Biochemist: The target is the bacterial transcriptional repressor SdpR: MVNYEKQARIFKVLSVDTRIRMLELLKGGPLCVNALSKRLGITPSAVSQNLRILRDADLVVADKQGYFVHYGINRQTMTELRSLANGVFSMPNLL

The starting minibinder is: SRLLRRLERGSDPPARFMLALLRHLARRARREGPRGRRRVLRNARRVFRLFEVDADEAIEALEELIRER

A model of the two together, with the target as the first chain:
Amino acid sequence: MVNYEKQARIFKVLSVDTRIRMLELLKGGPLCVNALSKRLGITPSAVSQNLRILRDADLVVADKQGYFVHYGINRQTMTELRSLANGVFSMPNLL
Amino acid sequence: SRLLRRLERGSDPPARFMLALLRHLARRARREGPRGRRRVLRNARRVFRLFEVDADEAIEALEELIRER
Repeated sequence: MVNYEKQARIFKVLSVDTRIRMLELLKGGPLCVNALSKRLGITPSAVSQNLRILRDADLVVADKQGYFVHYGINRQTMTELRSLANGVFSMPNLL
Repeated sequence: SRLLRRLERGSDPPARFMLALLRHLARRARREGPRGRRRVLRNARRVFRLFEVDADEAIEALEELIRER
């Protein structure tokens, strides 16, 4: 069943350009804070703040690799959201 | 929009979720003015693309909600 609190957190992500861009970058593979900072042109502190919001929404996962934490897309959450959207949006073959 | 009317009549969790999302985005677009409208529509398309769904009908509904206010 749908978790409305998780959905509300996802609404917040959908409202912010920087977080959408961050997800787009992470879809291409896991990145650490410094790599995201360089790609986004914002400070590592701002990246960490945005990553915290994305983690709270279960949109990203952290993977510790030695001294650095890498962040990647939570594939399970993406699959759940895709299934939800397809169930609501009329697909041509849902007759 | 047919999607918007269908969502407003529906009571199931997926329909309520989608309607709430579209209304939230529309309120944000109106709050931010004309440039905000363009940004909200662009970002909505990007998000739906991230989820790998065809969002044309959803974007049409969002545009309608923004115009009605």

Structural biologist: All structures and outcomes discussed here are computed predictions, not measurements.

Biochemist: How does the first round, P14Y+D54W in the binder, fare?

Structural biologist: It scores below the start, which remains the current lead. P14, in helix 2, rests against target L84 and V88, while loop residue D54 grazes target F89. Two bulky rings may fit poorly there, but the mutant's placement is too uncertain to tell.

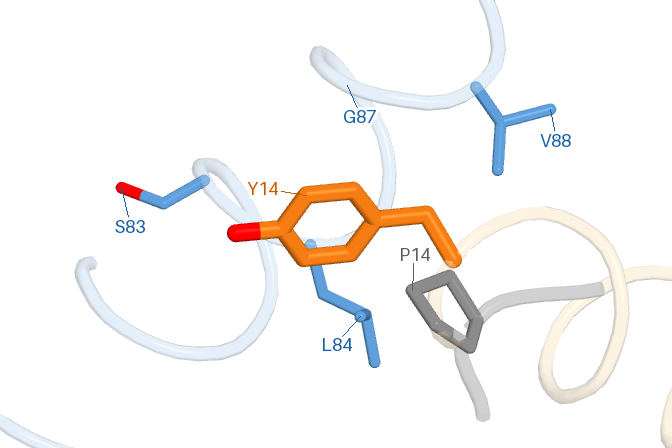
P14Y, with the old side chain gray, the new one orange, and target S83, L84, G87 and V88 blue. In every panel, a dashed line is a polar contact in that particular model; the text goes by what most predictions agree on, which may be fewer bonds.

Biochemist: What about H24Y+R46E?

Structural biologist: That pair is expected to hurt greatly. H24, in helix 2, touches target F11 and hydrogen-bonds to S15. R46, in helix 3, forms salt bridges with target D17 and E24. Glutamate could repel those acids, though there is no reliable pose and either mutation may be responsible.

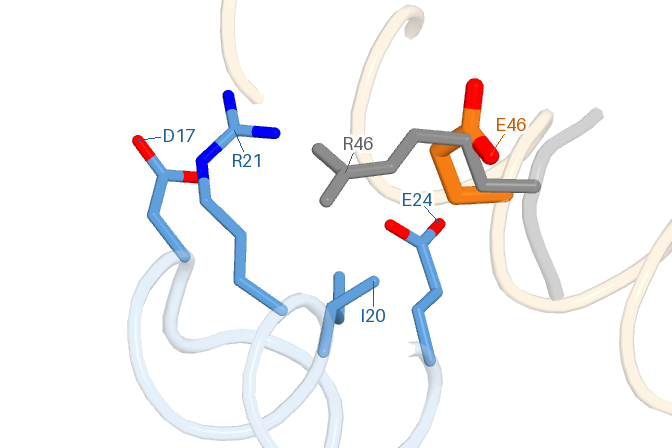
R46E with target D17, I20, R21 and E24.

Biochemist: And P14M+E52Y?

Structural biologist: It is less likely to bind, by the model. P14 is replaced again, and loop residue E52 loses the charge that pairs with target K27 and R82. The new contacts cannot be assigned with confidence.

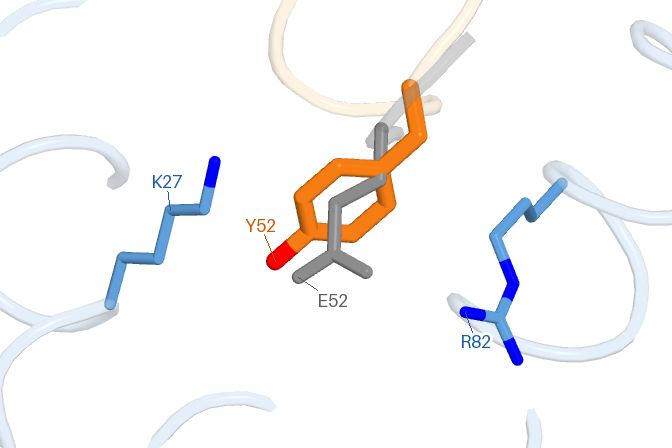
E52Y with target K27 and R82.

Biochemist: What does R42Y+N43W do in helix 3?

Structural biologist: It is inferior by the score. Position 42 loses its faint contact with target D17. W43 keeps asparagine's contact with target I20 and reaches L14 and S15, but binder H24 loses its hydrogen bond to target S15, and binder A20 leaves target F11. The large ring may displace helix 2.

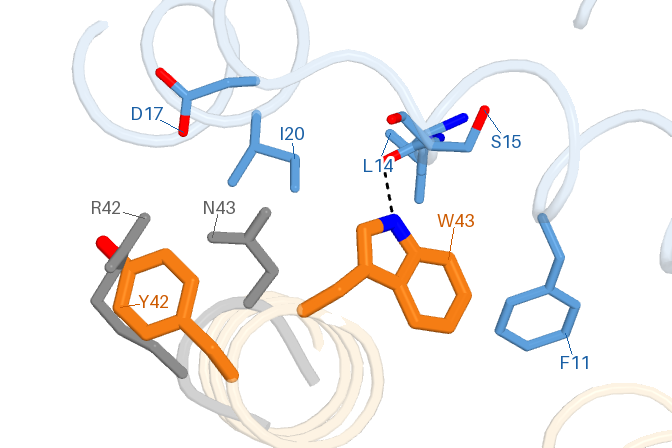
R42Y+N43W with target F11, L14, S15, D17 and I20.

Biochemist: How about A15S+L25F in helix 2?

Structural biologist: It scores far above the start and becomes the current lead. Position 15 skims target V88 before and after, while position 25 shifts its light touch from target S15 to L14. Elsewhere, binder L50 gains a backbone hydrogen bond to target R82, but other contacts disappear. These changes don't explain so large a gain, and neither mutation can be credited alone.

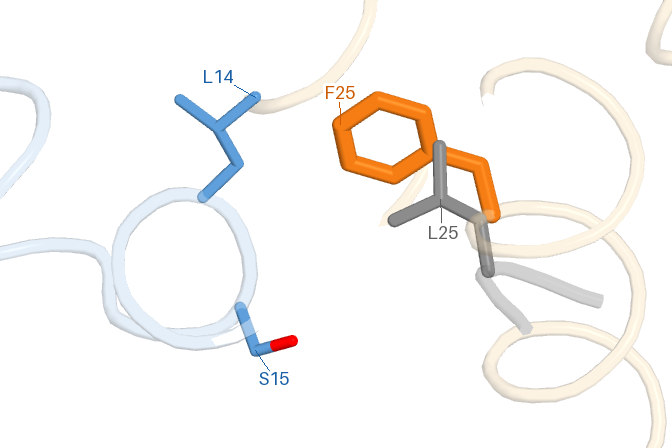
L25F with target L14 and S15.

Biochemist: On that background, what comes of P14G+F51L?

Structural biologist: The pair is expected to help, and both mutations carry forward. G14 trades proline's contact with target G87 for a light touch on L84 and V88. In helix 3, L51 retains target L81, A85 and a backbone hydrogen bond to N86, giving up L14 and M78. Smaller side chains may settle more easily against this target helix.

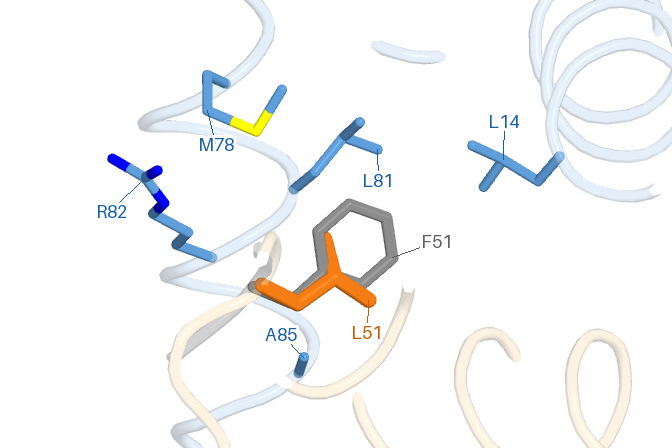
F51L with target L14, M78, L81, R82 and A85.

Biochemist: Where does F17L+E57M land?

Structural biologist: It scores below the current lead. F17, in helix 2, nestles among target F11, L81 and L84, whereas leucine reaches only target Q7. Position 57, in helix 4, meets target F89 either way. Leucine probably underfills a hydrophobic patch that suits the ring, though E57M could contribute.

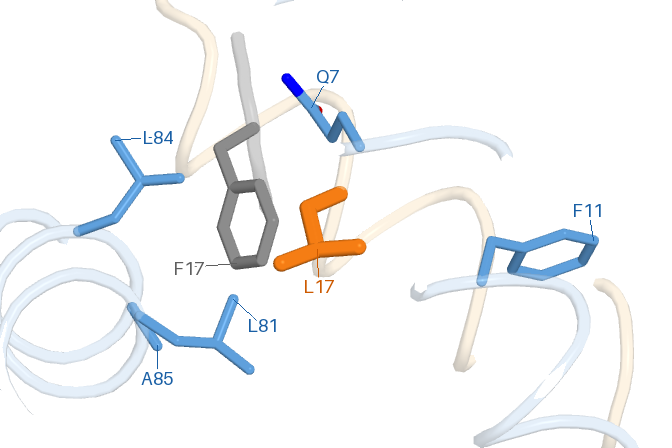
F17L with target Q7, F11, L81, L84 and A85.

Biochemist: And the round with F25Q+V53G?

Structural biologist: By the model, binding is much less likely. Loop residue V53 lies against target A85 and F89, while glycine only brushes N86 and F89. Q25, like the phenylalanine, makes marginal contact, and binder A20 and H24 lose interactions with target F11. Removing two hydrophobic side chains may loosen both regions.

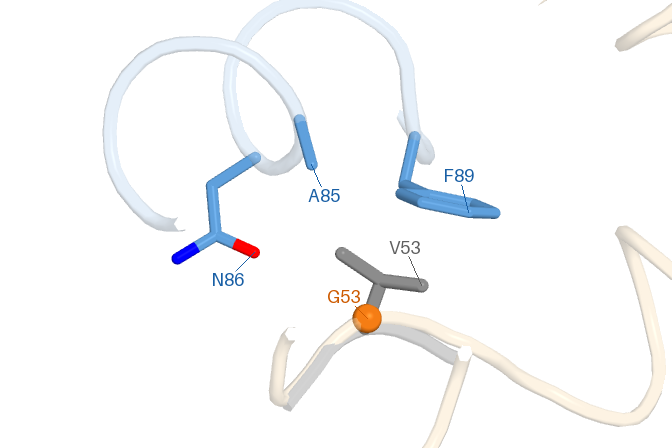
V53G with target A85, N86 and F89.

Biochemist: What happens with R2Q+D12I?

Structural biologist: The result is inferior by the score. R2, in helix 1, grazes target N93, and loop residue D12 grazes target V88. Neither replacement holds a steady contact, but such small losses leave the outcome largely unexplained.

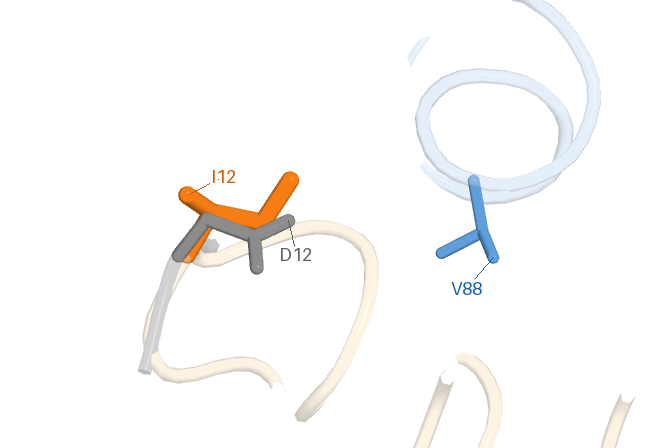
D12I with target V88.

Biochemist: How does F17Q+E57Y compare?

Structural biologist: It scores far below the current lead. Q17 meets target Y4, Q7 and F11 but abandons L81 and L84, while Y57 keeps the contact with target F89. Binder H24 also comes away from target F11. As with leucine, this suggests position 17 needs to span the hydrophobic patch, although both rounds also change position 57.

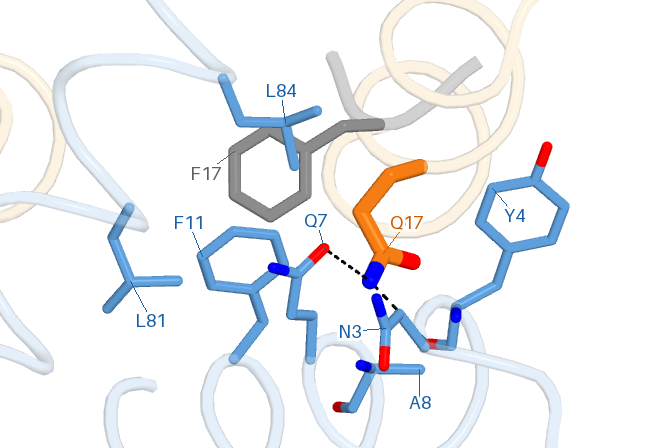
F17Q with target residues including Y4, Q7, F11, L81 and L84.

Biochemist: What about G10A alone?

Structural biologist: It scores about the same, so the current lead keeps glycine. Neither residue at this loop position steadily engages the target, which may be why an added methyl matters little.

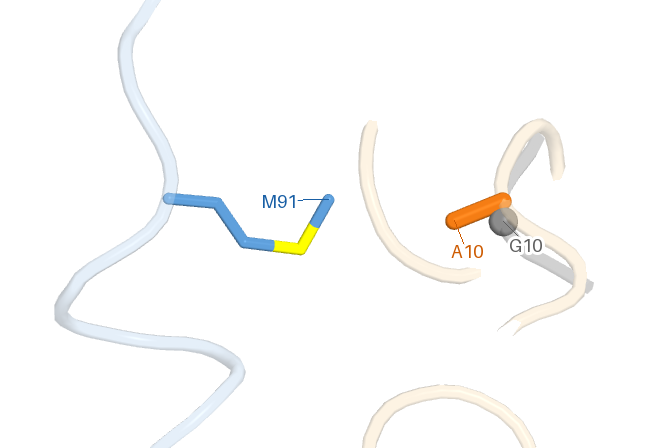
G10A with target M91.

Biochemist: And F25T+N43H?

Structural biologist: Together they are expected to hurt badly. T25 loses the light touch on target L14. N43 hydrogen-bonds to target D17, whereas histidine bonds to the backbone of target L14 and spreads over S15, V16, D17 and I20. Binder H24 loses two hydrogen bonds, so a ring at 43 may again disturb helix 2, though losing F25 could matter too.

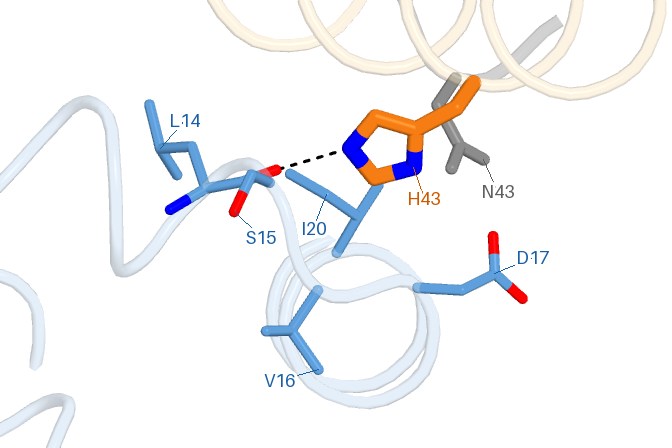
N43H with target L14, S15, V16, D17 and I20.

Biochemist: What is the outcome for L3K+F25H?

Structural biologist: It is far inferior by the score. In helix 1, K3 still contacts target F89 but brings a charge toward that nonpolar ring. H25 gains a hydrogen bond to the backbone of target L14, while binder L51 and E52 lose their backbone bonds to target N86. Each polar replacement of F25 accompanies a large drop, hinting that its ring supports the binder's shape, but none occurs alone.

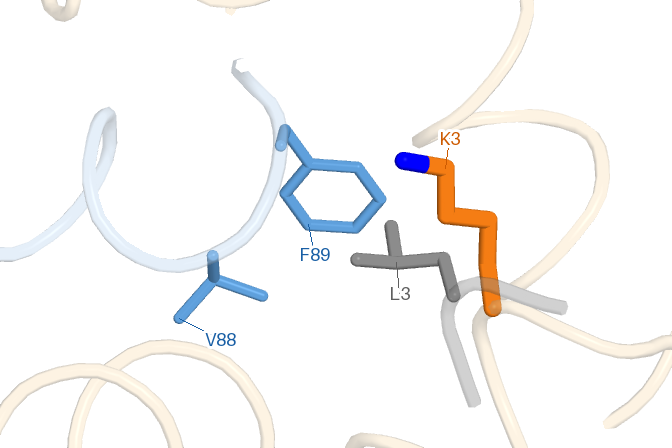
L3K with target V88 and F89.

Biochemist: How does N43E do by itself?

Structural biologist: The model makes it less likely to bind. Asparagine's hydrogen bond to target D17 gives way to a negative charge beside that acid, so repulsion is a plausible cause. Binder H24 also loses hydrogen bonding, as with W43 and H43, so extra size may matter as well.

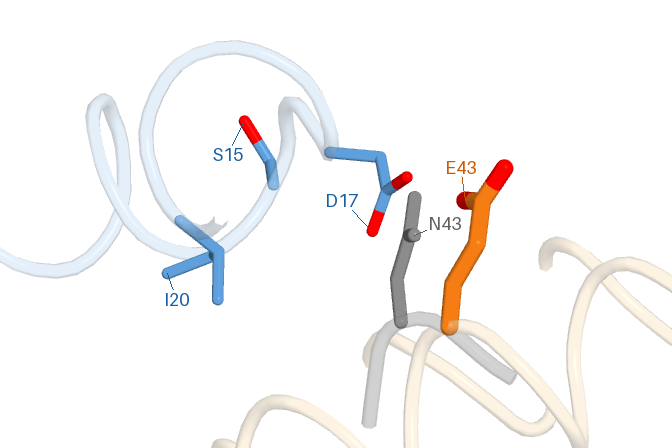
N43E with target S15, D17 and I20.

Biochemist: And R46F?

Structural biologist: It is superior by the score and joins the current lead. Arginine pairs with target E24 but also sits near the positive target R21. Phenylalanine lies against target I20, L23 and E24. Hydrophobic packing without that repulsion seems to outweigh the salt bridge, whereas the earlier glutamate would face like charges of its own.

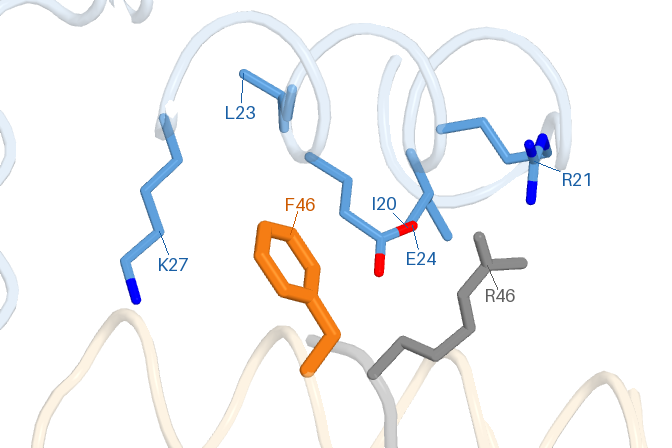
R46F with target I20, R21, L23, E24 and K27.

Biochemist: What does A20G do?

Structural biologist: It is expected to hurt. Alanine's methyl, in helix 2, presses on target F11, which glycine scarcely reaches. Glycine may also make the helix less stable.

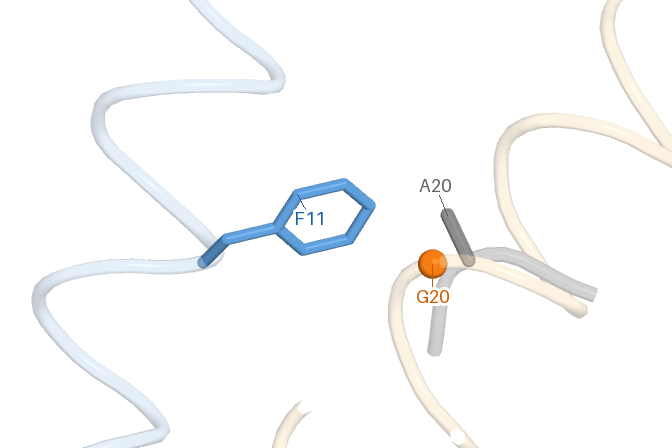
A20G with target F11.

Biochemist: How about R16V+F46M?

Structural biologist: That scores below the current lead. In helix 2, V16 cannot replace arginine's hydrogen bond to target Y4. M46 keeps target I20 but loses L23 and E24, suggesting that a flexible chain covers this surface less well than a ring. Either loss could account for the drop.

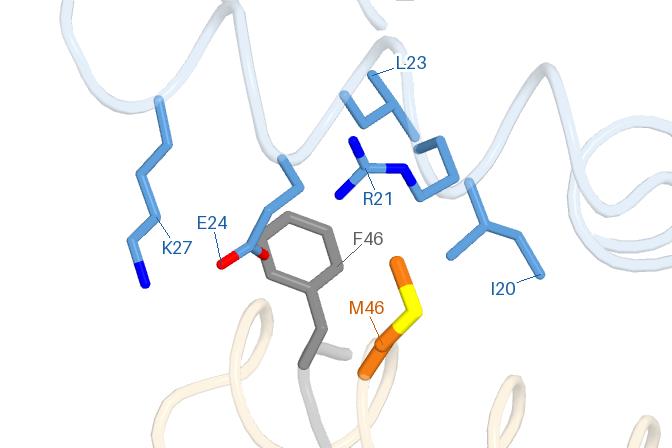
F46M with target I20, R21, L23, E24 and K27.

Biochemist: Which design is best overall?

Structural biologist: The one carrying P14G+A15S+L25F+R46F+F51L. It scores far above the start, and its interface is confidently predicted. Its sequence is: SRLLRRLERGSDPGSRFMLALLRHFARRARREGPRGRRRVLRNARFVFRLLEVDADEAIEALEELIRER

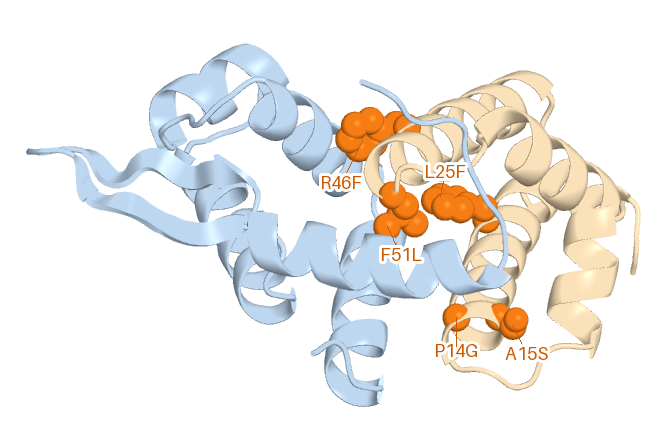
The final complex, with the target pale blue, the binder pale orange, and side chains that differ from the start as orange spheres.

Biochemist: So what does this target want from a binder?

Structural biologist: The predictions favor hydrophobic cover for target F11, supplied by binder F17, A20, L21 and H24. An aromatic ring at 17 also reaches target L81 and L84, and even the methyl at 20 counts. They favor phenylalanine at binder 46 against target I20 and L23, and a small, neutral hydrogen-bond donor at 43 facing target D17. Paired mutations give more tentative support to binder F25, and to aliphatic L3, L51 and V53 along the target's stretch from L81 to F89.

Polar contacts surround this packing in the best model: binder R16 meets target Y4, binder R28 and R39 pair with target D17, and binder E52 pairs with target R82.

In the binder, the predictions disfavor an acid at 43 and glycine at 20. With less certainty, they also argue against rings at 43, an acid at 46, polar residues at 17 or 25, and glycine at 53.